# Antibody swaps against a phage gp6-like connector protein

The binder, an antibody Fv, covers an acidic helical face and a nearby loop of a phage gp6-like head-tail connector protein from Sporolactobacillus. All structures and binding changes are computed, not measured.

Target: MPLTVDTLKSQLRIDSTDDDAFISELLAEAQDYIIHSVDSTQDISVYETHLMFDRACALLVGHWYFNRQQSYTASRMLPLDIPFGVTEIISMLRGIMIITPDPTTTSTGGGF

Starting Fv: VH: QVQLQQSGPELVKPGASVKISCKASGYTYTYLLISWVKQRPGEGPEWIGRIDLYEGYVSSTGKFKDKATLTADKSSNTAYIHLSSLTSEDSAVYFCARDRLSYGLEYWGQGTTLTVSS VL: DIQMTQSPASLSASVGEAVTITCRLSENINNYLAWYQQKQGKSPQLLVYRASNLAEGVPSRFSGSGSGTQFSLKINSLQPEDFGTYYCQHLSFGSATFGGGTKLEIK

The two are predicted to dock like this:
Amino acid sequence: MPLTVDTLKSQLRIDSTDDDAFISELLAEAQDYIIHSVDSTQDISVYETHLMFDRACALLVGHWYFNRQQSYTASRMLPLDIPFGVTEIISMLRGIMIITPDPTTTSTGGGF
Amino acid sequence: QVQLQQSGPELVKPGASVKISCKASGYTYTYLLISWVKQRPGEGPEWIGRIDLYEGYVSSTGKFKDKATLTADKSSNTAYIHLSSLTSEDSAVYFCARDRLSYGLEYWGQGTTLTVSS
Amino acid sequence: DIQMTQSPASLSASVGEAVTITCRLSENINNYLAWYQQKQGKSPQLLVYRASNLAEGVPSRFSGSGSGTQFSLKINSLQPEDFGTYYCQHLSFGSATFGGGTKLEIK
Repeated sequence: MPLTVDTLKSQLRIDSTDDDAFISELLAEAQDYIIHSVDSTQDISVYETHLMFDRACALLVGHWYFNRQQSYTASRMLPLDIPFGVTEIISMLRGIMIITPDPTTTSTGGGF
Repeated sequence: QVQLQQSGPELVKPGASVKISCKASGYTYTYLLISWVKQRPGEGPEWIGRIDLYEGYVSSTGKFKDKATLTADKSSNTAYIHLSSLTSEDSAVYFCARDRLSYGLEYWGQGTTLTVSS
Repeated sequence: DIQMTQSPASLSASVGEAVTITCRLSENINNYLAWYQQKQGKSPQLLVYRASNLAEGVPSRFSGSGSGTQFSLKINSLQPEDFGTYYCQHLSFGSATFGGGTKLEIK
């Protein structure tokens, strides 16, 4: 399921449109955070083939959205901590994306 | 590498409107954010707002909410800023930039000079 | 409103010297601060994001530091291409504000 502002609002039970631009920005930040944490050399289209990527982004957006609402100092900054479930997904994605069979390390015995 | 190409200089009369374009190329992302920045001669940059190129959501400062309208055409990968009711205070260079939020304004267009002359 | 004070407003230095530019904010912004370089007649260019991370292609003689309310940009061993104007920017969701700038001139 593609992750959009509308799907995030449904998951977070947000009824108004007041925060649509903010949620859009949180989604963009979450995607960049996960990509930068896993492998910044891979295009987002690779990440979008993994349901865990969308799950991690949704967890981050939810965490940031509700903790930002609790701040009264006009701090529109994201908290530095991340949810435990996000850490686990980053680890899983690193394992999946880093392990790629290298054609030059497989047997080339056809030529030997 | 994202590249941003802006439309050319504009010379307009007070009270008119103008639309400046920013075409994005050389990217593979589906969540491209574009910020607009105003810079008057001899002054520092001033952030106007940002737009999600594909979903069209806009965030902007209250100072510019009645002056500037941000739009996007997803099919041409182009962001626009529409400036209305122009006065001499609107004379400036307007930049677009790829906005990566906490990662900064990463790639900048060349700027578009707007001159509002009576 | 978060107040930003960038200092000094101007600075003269020679090639090979080191300089430090500061940005002070009225509120804690964690590490959400960026630094930009702008040469006359050109677009700004990102140098540092999140207070201390060098943007791609930025020489290692640049370094950013600080957190909370006070931040610094250091340039070690100035080169001729480093002269220009430097801006800090605090990064907040829903807004982004630039400092007043520091003009770095050749002595």

Numbering is sequential along each chain. Binder residues are labelled heavy or light; all others belong to the target. Each mutant is compared with the template, the best design so far.

## Heavy L101Y and light I29Q

Heavy L101 (CDR-H3) lies against E25 and E29, and light I29 (CDR-L1) against M77. The predicted effect on binding is strongly unfavorable. No reliable pose emerges; tyrosine may crowd the helix, or glutamine may suit methionine poorly.

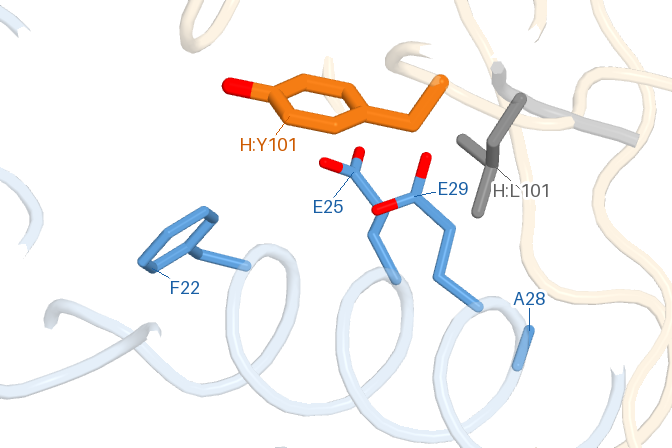
Heavy L101Y near F22, E25, A28 and E29, with the old side chain gray, the new orange and target residues blue. Throughout, dashed lines are the polar contacts of just the one model drawn; a bond that most other predictions lack is treated as absent in the text.

## Heavy Y31H, Y57D and R100D

Heavy Y31 (CDR-H1) grazes Q31, heavy Y57 (CDR-H2) covers V5, D20, A21 and S24, and heavy R100 (CDR-H3) pairs with D32. The model says these swaps greatly weaken the interface. The complex is unresolved, plausibly because both new aspartates would face acids.

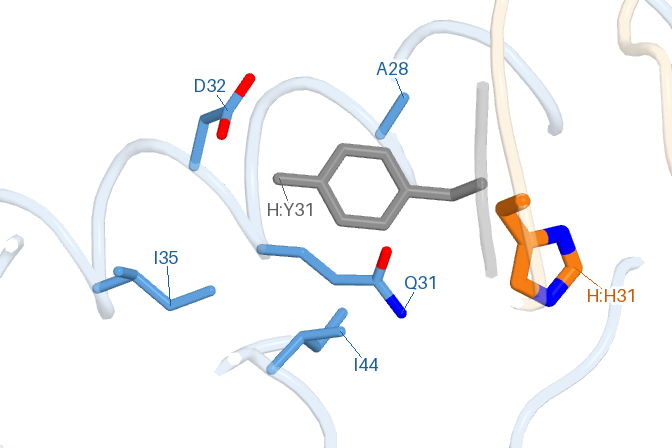
Heavy Y31H, overlaid on the template pose, near A28, Q31, D32, I35 and I44.

## Light N30E and S92D

Light N30 (CDR-L1) rests on M77, and light S92 (CDR-L3) brushes R76. Predicted binding is improved, and this mutant becomes the template. Light E30 keeps the M77 contact, while light D92 packs against R76. Negative charge probably suits this arginine-bearing loop, though neither swap is tested alone.

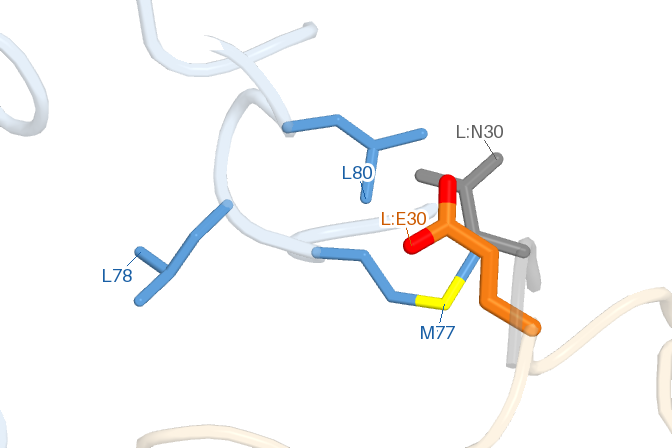
Light N30E beside M77, L78 and L80.

## Heavy D52P, light Y32K and light G94P

Heavy D52 (CDR-H2) skims S24, light Y32 (CDR-L1) contacts M77, and the light G94 backbone (CDR-L3) hydrogen-bonds to E25. The set is predicted to reduce affinity sharply. No dependable pose is found. Proline lacks an amide hydrogen to offer E25, and lysine sacrifices aromatic packing.

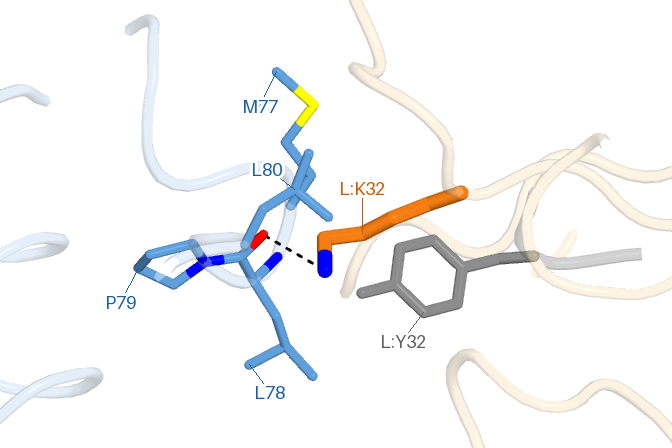
Light Y32K beside M77, L78, P79 and L80.

## Heavy Y27M, L101F and Y103N

Heavy Y27 (CDR-H1) touches D43 and S45, and heavy L101 touches E25, A28 and E29. Heavy Y103 (CDR-H3) spans D32, Y33 and H36. The computed call is strongly unfavorable, without a credible pose. A ring at heavy 101 may again be too bulky, although two tyrosines are also lost.

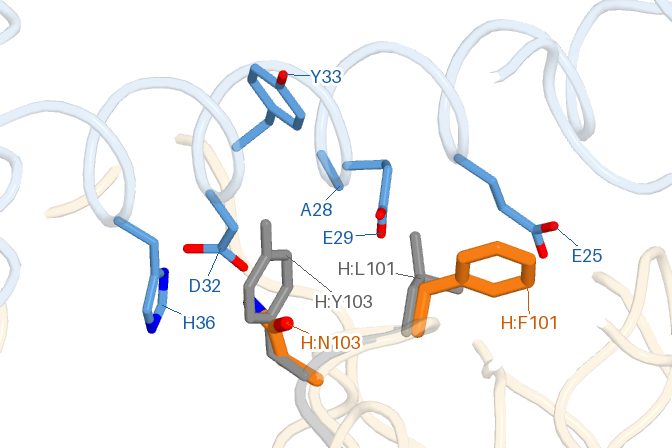
Heavy L101F and Y103N, overlaid on the template pose, near E25, A28, E29, D32, Y33 and H36.

## Heavy Y29L, heavy Y103D and light F93Y

Heavy Y29 (CDR-H1) meets I44, heavy Y103 lies over D32, Y33 and H36, and light F93 (CDR-L3) nestles among F22, E25, L26, E29 and L78. The modelled interface weakens severely, leaving the placement uncertain. Aspartate could repel D32, and the added hydroxyl may fit the partly hydrophobic pocket poorly.

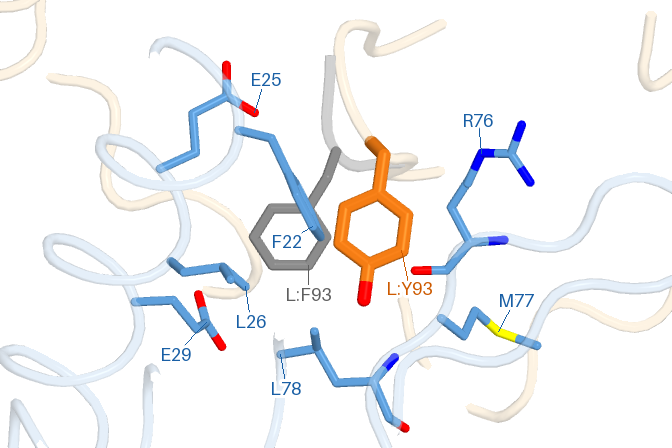
Light F93Y, overlaid on the template pose, among F22, E25, L26, E29, R76, M77 and L78.

## Heavy Y103L and light G94S

These swaps replace the ring over D32, Y33 and H36 and the glycine bonded to E25. Predicted binding is badly impaired, and no clear pose forms. Leucine offers D32 no polar partner, and serine may disturb a backbone shape that glycine permits.

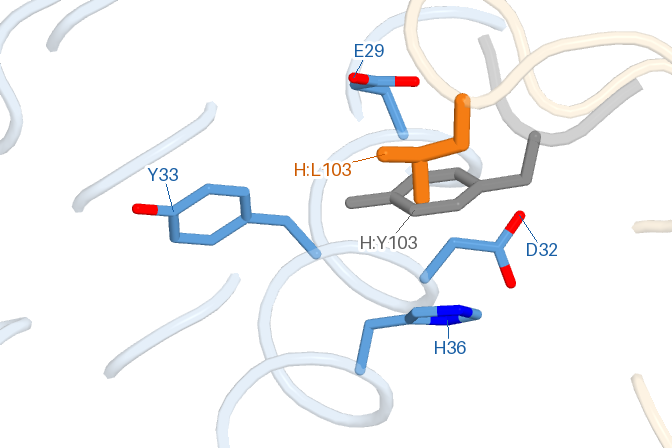
Heavy Y103L near E29, D32, Y33 and H36.

## Heavy T30I, heavy Y57H and light E30I

Heavy T30 (CDR-H1) hydrogen-bonds to E48, heavy Y57 covers V5, D20, A21 and S24, and light E30 touches M77. Expected affinity falls steeply, with no trustworthy pose. Isoleucine cannot keep threonine's side-chain bond, and histidine supplies less packing surface than tyrosine; either may matter.

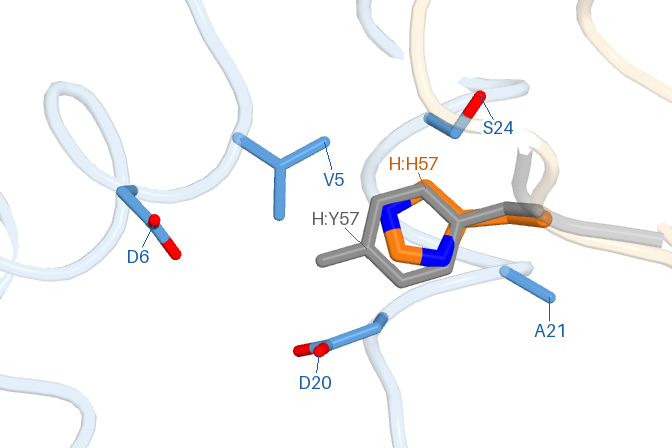
Heavy Y57H near V5, D6, D20, A21 and S24.

## Heavy Y103R and light G94D

Heavy Y103 packs along D32, Y33 and H36, while light G94 bonds to E25. The predicted effect is unfavorable. Heavy R103 forms a salt bridge with D32, and heavy T28 gains a hydrogen bond to D43. However, light D94 loses E25, light D92 leaves R76, and E29 loses its bonds to the heavy S102 backbone and light R50. Repulsion between the new aspartate and E25 is a likely cause.

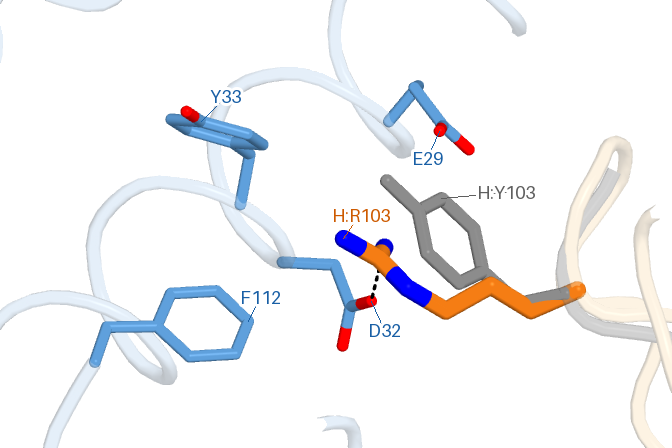
Heavy Y103R, with the template overlaid on the new pose, near E29, D32, Y33 and F112.

## Heavy Y103I and light E30T

The outgoing tyrosine covers D32, Y33 and H36, and the glutamate contacts M77. The model says the interface weakens greatly. The pose shifts, with light T30 still on M77 but heavy I103 only grazing D32. A short, branched hydrocarbon probably suits this polar site poorly.

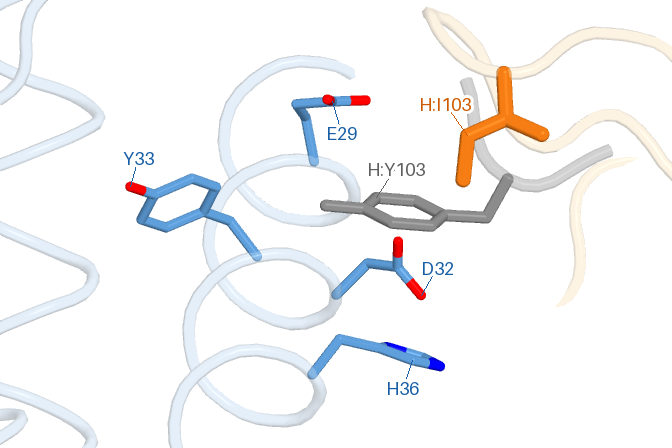
Heavy Y103I near E29, D32, Y33 and H36.

## Heavy S59F, light Y49T and light F93M

Heavy S59 (CDR-H2) hydrogen-bonds to E25, light Y49 (framework) brushes H36, and light F93 fills the pocket by F22 and L26. Computed binding is heavily impaired, and the complex cannot be placed reliably. Phenylalanine removes a hydrogen-bond donor, and flexible methionine may fill the pocket less well.

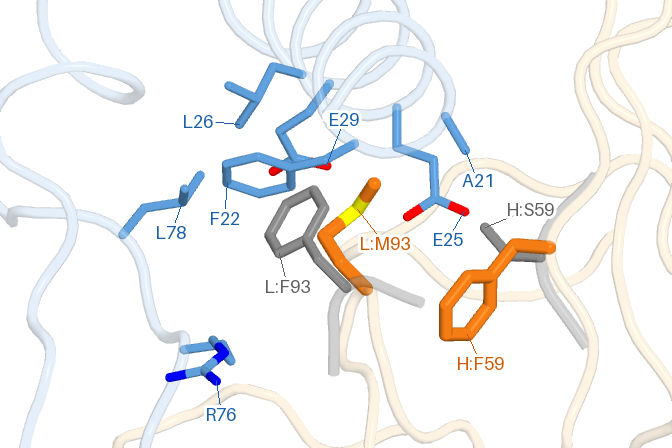
Light F93M and heavy S59F, overlaid on the template pose, near A21, F22, E25, L26, E29, R76 and L78.

## Heavy D52S and Y103R

Heavy D52 sits loosely by S24, and heavy Y103 against D32, Y33 and H36. The pair is predicted to enhance affinity and becomes the template. Heavy S52 still skims S24. Heavy R103 and R98 both gain salt bridges to D32, although light R50 loses its bridge to E29. Both swaps make the binder less negative, which plausibly suits this helix. The earlier setback with heavy Y103R may therefore reflect light G94D.

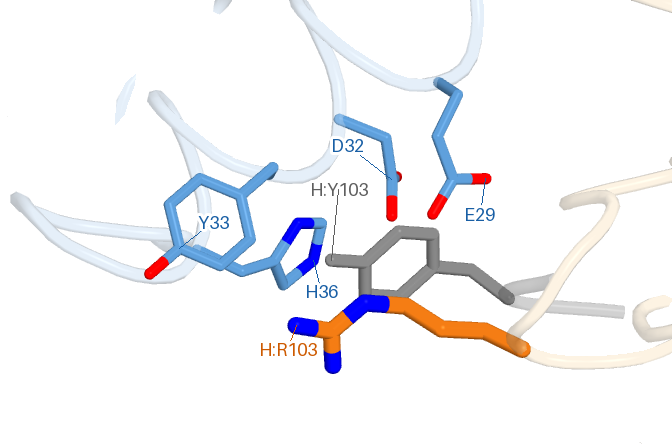
Heavy Y103R near E29, D32, Y33 and H36.

## Heavy R100Y and light H90D

Heavy R100 pairs with D32 and hydrogen-bonds to H36; light H90 (CDR-L3) brushes S75 and M77. The predicted call is neutral, so the template stays. Heavy Y100 only grazes E29 and D32, and light D90 grazes R76. Heavy R98 loses D32, and light D92 loses a bond to the R76 backbone. Heavy R103 gains a hydrogen bond to H36, perhaps compensating in part.

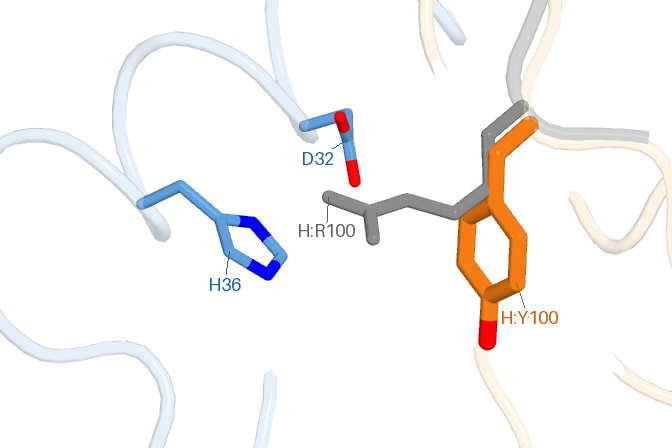
Heavy R100Y beside D32 and H36.

## Heavy Y29H, heavy R50N and light N28M

Heavy Y29 rests on I44, heavy R50 (CDR-H2) forms a salt bridge with E25, and light N28 (CDR-L1) has no stable contact. The modelled interface is far weaker, with no convincing pose. Losing the positive charge at E25 is a plausible cause, though it is not isolated.

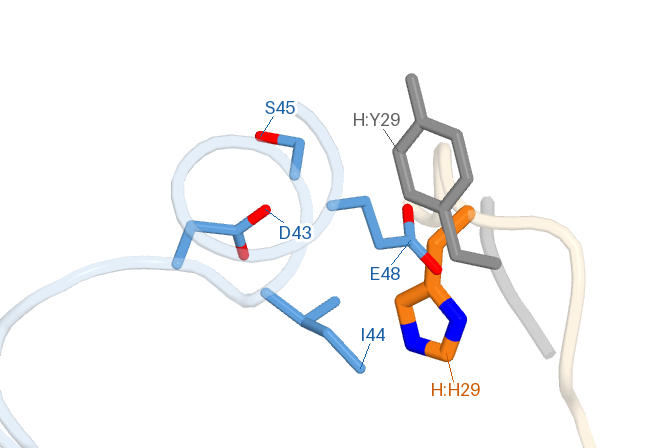
Heavy Y29H near D43, I44, S45 and E48.

## Heavy L32F, heavy Y54L and light A96S

Heavy L32 (CDR-H1), heavy Y54 (CDR-H2) and light A96 (CDR-L3) make no persistent target contact. Predicted binding is improved, and the swaps are kept. The new residues make none either, so direct contacts cannot explain the gain. Elsewhere, heavy T28 meets D43, heavy Y31 meets L27 and heavy S102 meets M77, while light F93 leaves L78. The loops may have resettled.

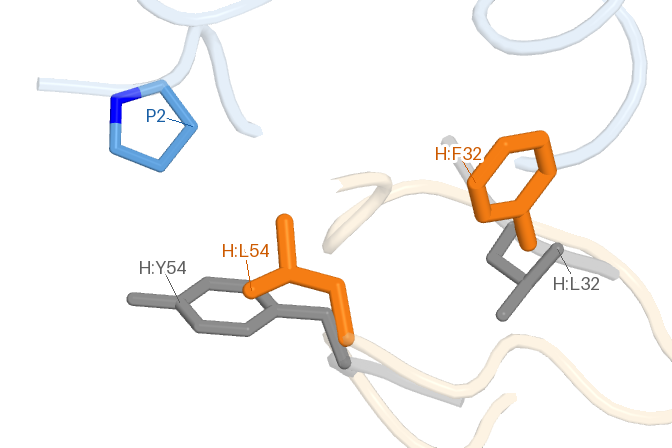
Heavy Y54L and L32F, with target P2.

## The final design

The best design carries heavy L32F, D52S, Y54L and Y103R, with light N30E, S92D and A96S. Its predicted binding is far better than that of the starting Fv, and its modelled interface is moderately confident.

Final Fv: VH: QVQLQQSGPELVKPGASVKISCKASGYTYTYFLISWVKQRPGEGPEWIGRISLLEGYVSSTGKFKDKATLTADKSSNTAYIHLSSLTSEDSAVYFCARDRLSRGLEYWGQGTTLTVSS VL: DIQMTQSPASLSASVGEAVTITCRLSENIENYLAWYQQKQGKSPQLLVYRASNLAEGVPSRFSGSGSGTQFSLKINSLQPEDFGTYYCQHLDFGSSTFGGGTKLEIK

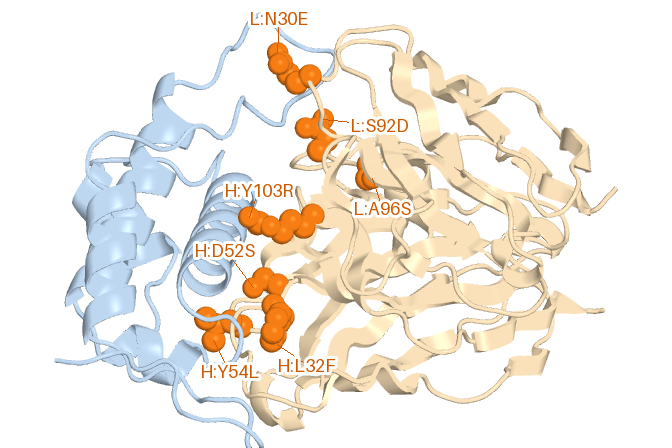
The final complex, with the target pale blue, the binder pale orange and changed side chains as orange spheres.

## What the predictions favor

The acidic helix favors positive charges and hydrogen-bond donors. Heavy R50, heavy S59 and the light G94 backbone engage E25, and heavy S102 bonds to E29. Heavy R103 pairs with D32, as does heavy R100, which appears more replaceable.

Packing favors leucine at heavy 101, phenylalanine at light 93 beside F22 and L26, and tyrosines at heavy 31, heavy 57 and light 32. The loop around R76 and M77 accepts acids at light 30 and 92.

The predictions disfavor new acids facing E25 or D32, rings at heavy 101, smaller side chains at heavy 103, and replacement of light F93 or G94. Every mutant combines swaps, so these single-position preferences remain inferences.